# Exploring a minibinder's interface with a Segetibacter DUF4348 protein

Target, a DUF4348 domain-containing protein from Segetibacter: MEPLFEAKALYENEYVLYNIYRIERERYKAELIVNDDEEDKTTAPKELFVTKKNGKWHIEDSTFNELGLTLGIEIDAFNNGYGALLGRIGVT

Starting binder, 92 residues: MSFFDVTEEILKIIFKVKDEEEKQEILKIYLTIIEDMGKSPKDAVEYLAKVLKAIGGTKEQIKELRELVMNSKLIDEETKKSVDKVFDKLLQ

Predicted complex (target, then binder):
Amino acid sequence: MEPLFEAKALYENEYVLYNIYRIERERYKAELIVNDDEEDKTTAPKELFVTKKNGKWHIEDSTFNELGLTLGIEIDAFNNGYGALLGRIGVT
Amino acid sequence: MSFFDVTEEILKIIFKVKDEEEKQEILKIYLTIIEDMGKSPKDAVEYLAKVLKAIGGTKEQIKELRELVMNSKLIDEETKKSVDKVFDKLLQ
Repeated sequence: MEPLFEAKALYENEYVLYNIYRIERERYKAELIVNDDEEDKTTAPKELFVTKKNGKWHIEDSTFNELGLTLGIEIDAFNNGYGALLGRIGVT
Repeated sequence: MSFFDVTEEILKIIFKVKDEEEKQEILKIYLTIIEDMGKSPKDAVEYLAKVLKAIGGTKEQIKELRELVMNSKLIDEETKKSVDKVFDKLLQ
């Protein structure tokens, strides 16, 4: 299964990379992107699930609420077509 | 390309231009984009500030962003009070 896109999510005052997959109409899976060298060094969760309900993003594990909210911003931007605009800005 | 990257480019432009009115116009553009995605001005400013921190923004840059936000006519006083707490945490 190919990811929809790669997202940068805020984690502990830095950012981490996730592959985003659509599981259901309003539910997404995020899989952490790490190099082999970095696998043991990160505390970021390897897998997250986020669901949009009544216009609000919900994360199943509230410990990672900031990650879930910022992943929600990325998914909303992708779904609103800002992903194509973002690609054009980055290609110059 | 992620929405994080768009936010980073917006921040680079804000710090490159010198004119306060130009900075305010750029902030307006960013707020408009994020509000079109269904996010509040509070969410927009919070994300903008946290991205600045995550990309290695200095305390001086974070203070400058705080002043830009506090001087904005686009952001109501309750929102300013709420986001000021975010800036306090980022500057600790």

The site spans a target helix carrying Ile73, Glu74, Asp76 and Ala77, strand residues including Lys8, Leu10 and Tyr15, and a largely hydrophobic stretch from Tyr82 onward. All structures and outcomes here are computed, not measured. Each round mutates the parent, the best design so far.

## Round 1

Q: Binder Ala54, in helix 3, rests against target Glu14. Should A54M be considered a gain-of-binding variant?

A: No, it is predicted to lose a great deal of binding. Met54 additionally reaches target Leu10 and Asn13, while binder Lys53 loses Asn13. These contacts do not explain so large a drop.

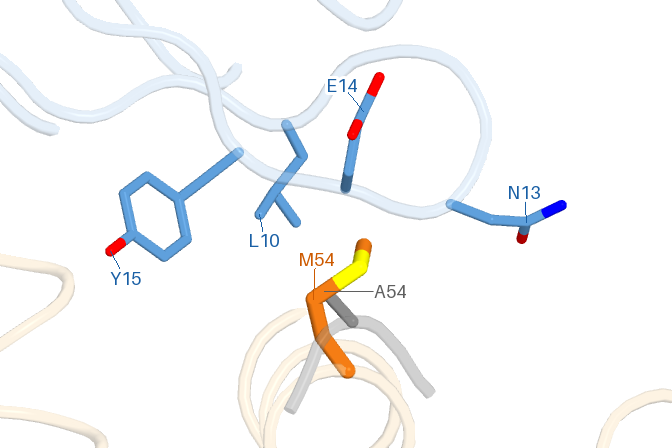
A54M beside target Leu10, Asn13, Glu14 and Tyr15, with the old side chain gray, the new one orange and target residues blue. Only one of the repeated predictions is pictured each time, with dashes for its possible hydrogen bonds; the discussion ignores those that don't recur across predictions.

## Round 2

Q: Binder Met1 and Val6 touch target Leu86, Ser2 grazes the area around target Lys8, and Met37 lies against target Asp76, Ala77 and Tyr82. Before I order M1L/S2N/V6Y/M37A, does it hurt binding?

A: Yes, predicted binding suffers badly, and no reliable complex emerges. Shortening Met37 may remove important packing, though any of the four mutations could contribute.

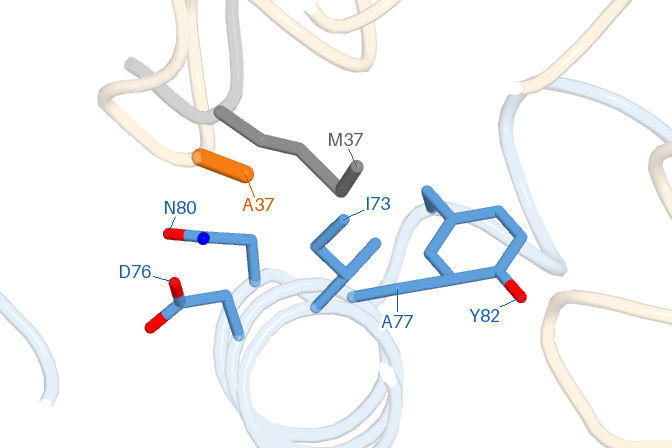
M37A near target Asp76, Ala77 and Tyr82.

## Round 3

Q: Binder Phe3 covers target Ile73 and Ala77, while Asp36 hydrogen-bonds to target Tyr82, which Met37 also touches. Is binding impaired by F3Y/D36A/M37R?

A: Yes, the prediction is severe impairment, with no trustworthy pose. Alanine cannot keep the side-chain hydrogen bond, and arginine may fit poorly in methionine's place.

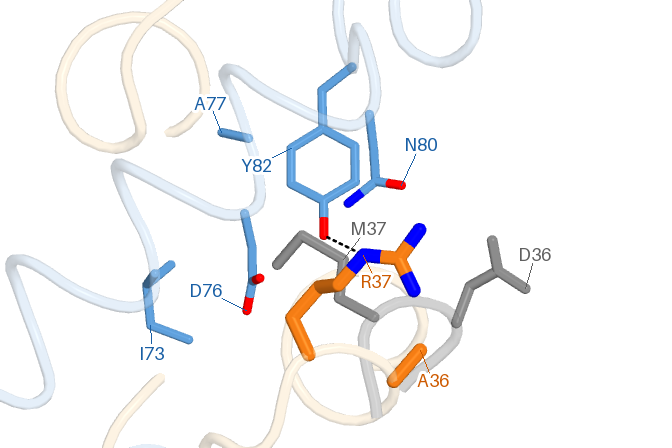
M37R and D36A near target Asp76, Asn80 and Tyr82.

## Round 4

Q: Binder Asp5 forms a salt bridge with target Lys8, Tyr47 spans target Leu10, Thr70 and Ile73, and Lys53 meets target Asn13. Does D5S/Y47R/K53Y strengthen binding?

A: No, modelled binding gets far weaker, and the binder cannot be placed confidently. Losing a charge pair while putting arginine on a mostly nonpolar patch is a plausible cause.

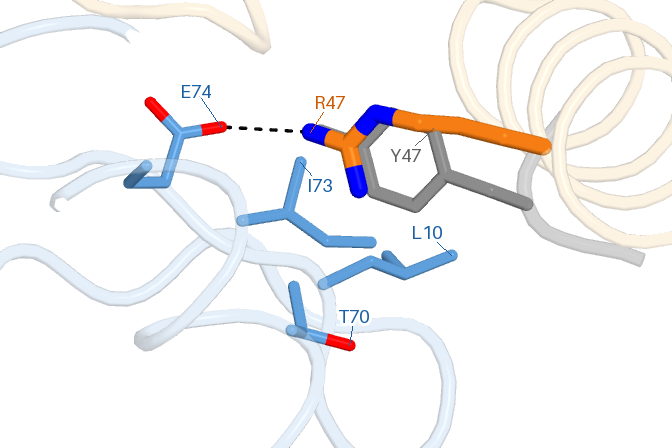
Y47R beside target Leu10, Thr70, Ile73 and Glu74.

## Round 5

Q: Binder Ile13, in helix 1, has no consistent target contact. Does I13K count as a gain-of-binding variant?

A: No, predicted binding is about the same, so the parent stays. Lys13 only brushes target Ile89, suggesting a position peripheral enough to tolerate charge.

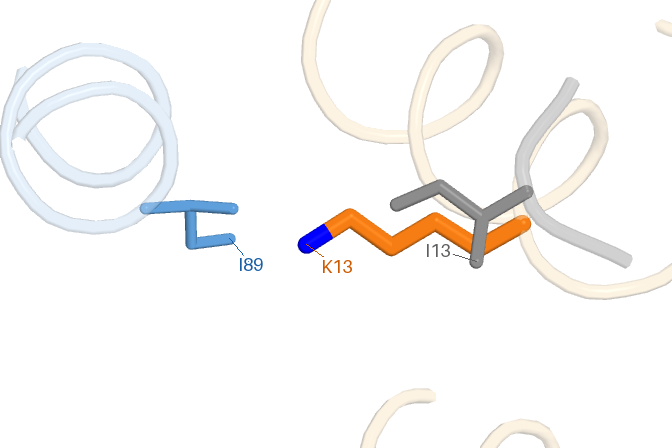
I13K near target Ile89.

## Round 6

Q: A54G removes the binder methyl group that meets target Glu14. Before it goes on the order sheet, does it hurt binding?

A: Yes, binding is expected to suffer. Gly54 only grazes target Leu10 and Tyr15. Binder Ser2 gains target Lys8, but Tyr47 loses target Leu10 and Thr70, and Lys53 loses target Asn13. Flexible glycine may loosen helix 3.

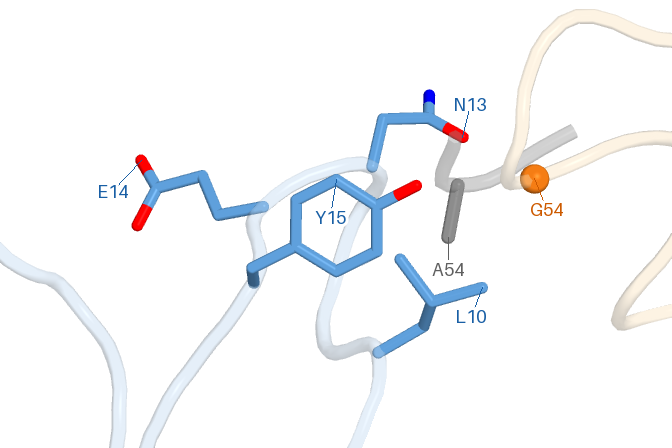
A54G near target Leu10, Asn13, Glu14 and Tyr15.

## Round 7

Q: Binder Met37 contacts target Asp76, Ala77 and Tyr82, Lys39 pairs with that aspartate, and Ala54 meets target Glu14. Is binding impaired by M37F/K39A/A54M?

A: Yes, computed binding is heavily impaired. Phe37 sits against target Ala77 and Asn80, the salt bridge disappears, and binder Asp36 loses its hydrogen bond to target Tyr82. New contacts elsewhere evidently fail to compensate. Since A54M is damaging alone, the cost of the other two is uncertain.

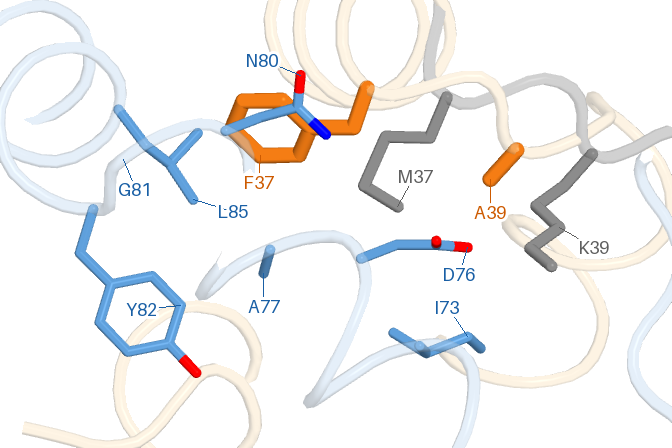
M37F and K39A near target Asp76, Ala77, Asn80 and Tyr82.

## Round 8

Q: Binder Met37 extends from helix 2 onto target Asp76, Ala77 and Tyr82. Does M37H alone strengthen binding?

A: No, predicted binding gets much weaker, leaving no dependable pose. This spot probably suits a flexible, nonpolar chain better than a rigid, polar ring.

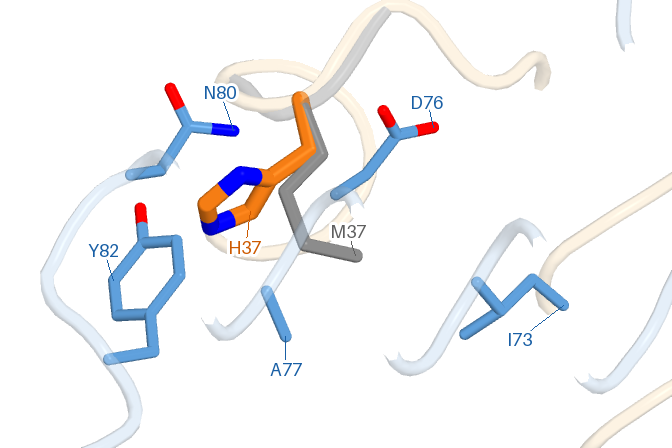
M37H laid onto the parent's pose, near target Asp76, Ala77 and Tyr82.

## Round 9

Q: Binder Ser2 skims target Lys8, Asp5 pairs with that lysine, Phe3 covers target Ile73 and Ala77, and Val6 touches target Leu86. Is S2H/F3M/D5T/V6E a gain-of-binding variant?

A: No, a large loss is predicted, and the docking is uncertain. Helix 1 gives up an aromatic ring, a salt bridge and a nonpolar contact, any of which could matter.

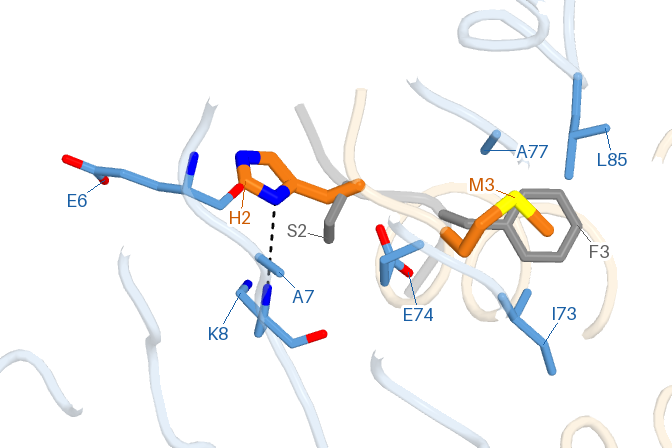
F3M and S2H near target Lys8, Ile73, Glu74 and Ala77.

## Round 10

Q: Binder Phe3 sits on target Ile73 and Ala77, and Ile33 on target Tyr82. Binder Lys50 touches target Leu10 and pairs with target Glu66. Before I order F3D/I33A/K50Y, does it hurt binding?

A: Yes, modelled binding suffers greatly, with no convincing complex. Asp3 would bring negative charge near target Glu74, probably compounding the lost packing and salt bridge.

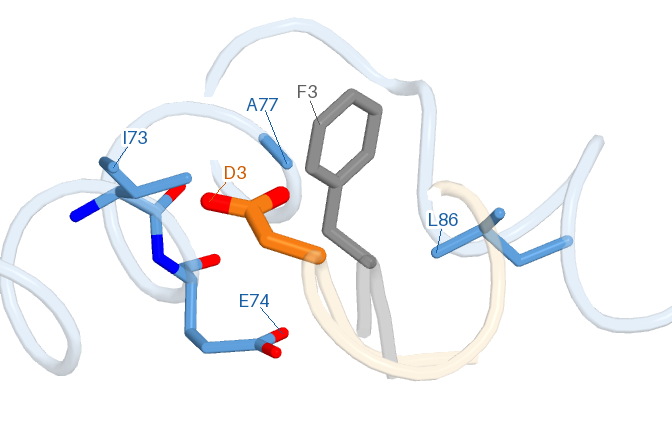
F3D laid onto the parent's pose, near target Ile73, Glu74 and Ala77.

## Round 11

Q: Binder Ile33, in helix 2, leans on target Tyr82. Is binding impaired by I33V?

A: Not at all; predicted binding is enhanced, and this design becomes the parent. Binder Val33 and Val6 now contact target Leu85, and Ile13 reaches target Ile89, although Asp36 loses its hydrogen bond to target Tyr82. The smaller side chain may let this hydrophobic stretch settle closer.

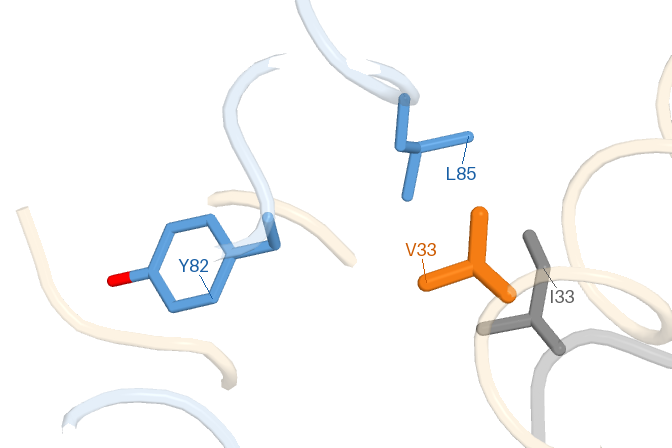
I33V beside target Tyr82 and Leu85.

## Round 12

Q: Binder Ser2 grazes target Lys8 and its surroundings, Val6 contacts target Tyr82, Leu85 and Leu86, and Lys50 engages target Leu10 and Glu66. Binder Glu25 has no regular target partner. Does S2R/V6I/E25Q/K50F strengthen binding?

A: No, binding is expected to be far weaker, and no pose is reliable. Losing the Lys50 salt bridge or crowding position 6 could be responsible.

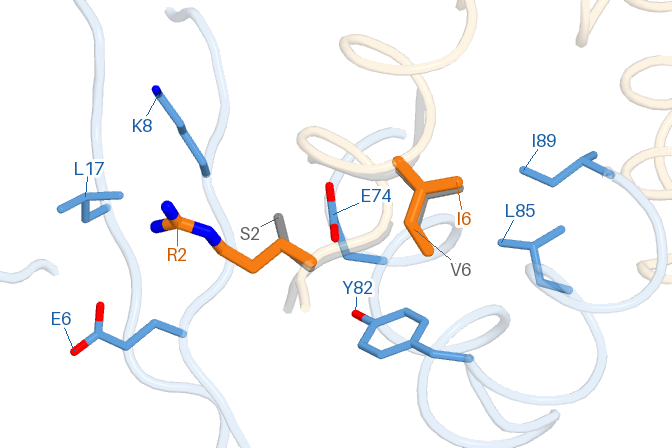
S2R and V6I near target Lys8, Glu74, Tyr82 and Leu85.

## Round 13

Q: Binder Phe3 covers target Ile73, Ala77 and Tyr82, Lys39 pairs with target Asp76, Leu90 brushes target Asn13, and Ile34 makes no lasting contact. Should F3W/I34M/K39R/L90I be considered a gain-of-binding variant?

A: Yes, it is predicted to gain binding, and all four mutations carry forward. Trp3 keeps the old contacts and adds target Leu85. Arg39 retains the salt bridge and reaches target Ile73, which Met34 grazes, while Ile90 has no steady partner. Binder Asp36 regains its hydrogen bond, and helix 1 trades several contacts around target Leu86. Enlarging side chains while preserving their chemistry may help, but no mutation can be credited alone.

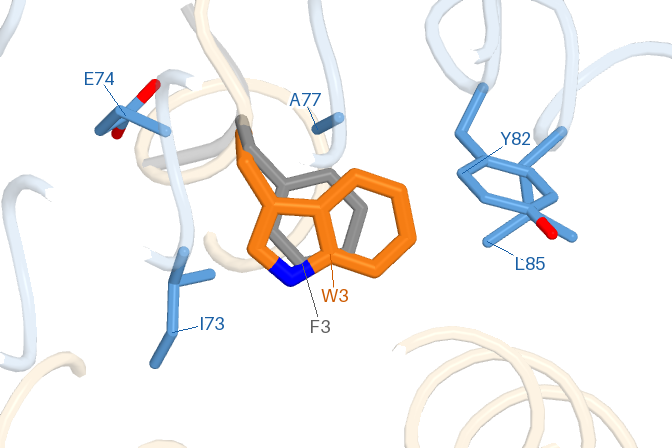
F3W beside target Ile73, Ala77, Tyr82 and Leu85.

## Round 14

Q: Binder Phe4 lies against target Lys8 and Tyr15, its backbone hydrogen-bonded to target Glu74. Before I add F4L to the order, does it hurt binding?

A: Yes, computed binding suffers, so Phe4 stays. Leu4 keeps those contacts and adds target Ala9, and binder Glu8 hydrogen-bonds to target Tyr15. However, binder Tyr47 and Lys50 lose target Leu10, and Tyr47 also loses target Ile73. The ring may help keep helix 3 seated.

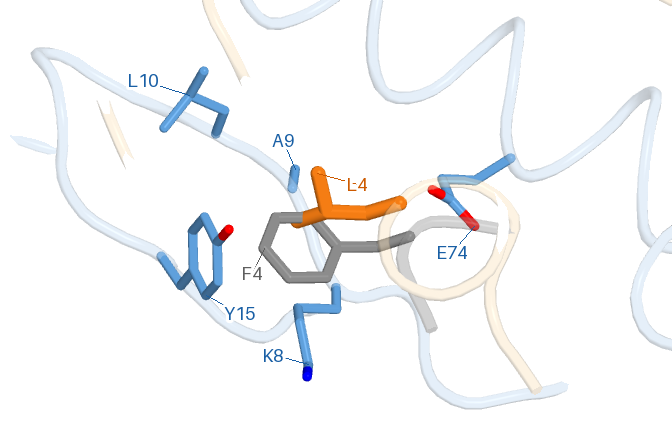
F4L near target Lys8, Ala9, Leu10 and Tyr15.

## Round 15

Q: Binder Tyr30 skims target Leu85, Ala54 meets target Glu14, and Val69 has no stable target contact. Is binding impaired by Y30F/A54L/V69A?

A: No, predicted binding is enhanced, and this becomes the parent. Leu54 contacts target Asn13 and Glu14, while Phe30 and Ala69 lack steady target partners. Binder Phe4 gains target Leu10 and Met1 gains target Gly83, though Ile10 loses target Leu86 and Ile89. Leucine's shape may fit where methionine's does not, but the accompanying mutations or the changed parent could also explain the difference.

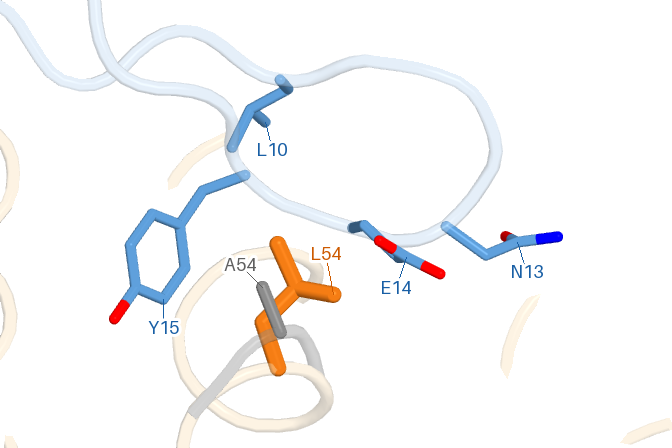
A54L near target Leu10, Asn13, Glu14 and Tyr15.

## Round 16

Q: Binder Glu9 touches target Leu86, Ile29 touches target Ile89, Arg39 engages target Ile73 and Asp76, and Tyr47 spans target Leu10, Thr70 and Ile73. Does E9W/I29E/R39E/Y47R strengthen binding?

A: No, modelled binding weakens sharply, and the placement becomes unreliable. Glu39 probably repels target Asp76, while Glu29 and Arg47 would put charges against nonpolar surfaces.

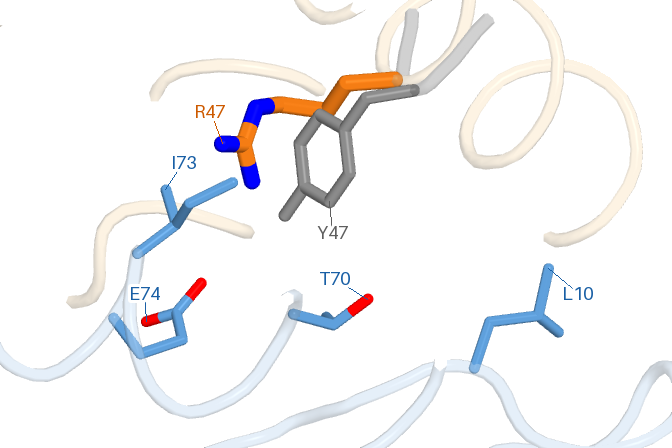
Y47R near target Leu10, Thr70, Ile73 and Glu74.

## What this target wants

The best design comes from round 15 and is predicted to bind far better than the start. It carries F3W/Y30F/I33V/I34M/K39R/A54L/V69A/L90I.

Final sequence: MSWFDVTEEILKIIFKVKDEEEKQEILKIFLTVMEDMGRSPKDAVEYLAKVLKLIGGTKEQIKELRELAMNSKLIDEETKKSVDKVFDKILQ

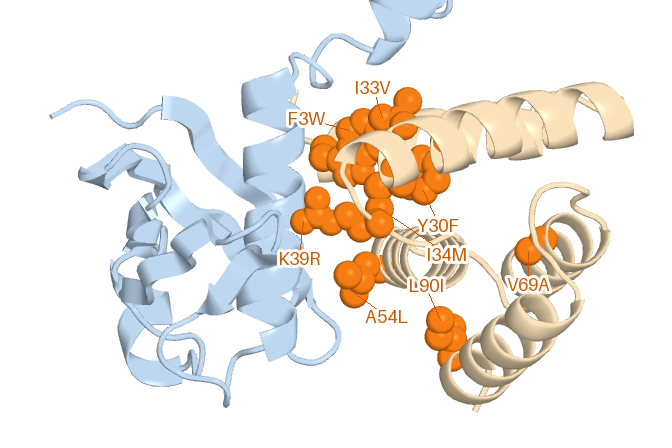
The final complex, with the target pale blue, the binder pale orange and the mutated side chains as orange spheres.

The predictions favor an aromatic core on the binder: Trp3 over target Ile73, Ala77, Tyr82 and Leu85, Phe4 against target Lys8, Leu10 and Tyr15, and Tyr47 across target Leu10, Thr70 and Ile73. The backbones of Trp3 and Phe4 also hydrogen-bond to target Glu74. Around this core they favor flexible methionine at binder position 37 and compact valine at 33, with leucine at 54 in the final combination.

The favored design keeps complementary charges, pairing binder Asp5, Arg39 and Lys50 with target Lys8, Asp76 and Glu66, respectively. Single mutations argue against histidine at 37, leucine at 4, and glycine or methionine at 54. The predictions also disfavor removing the salt bridges or placing charges at binder positions 3 and 47, though that evidence comes only from combined mutations.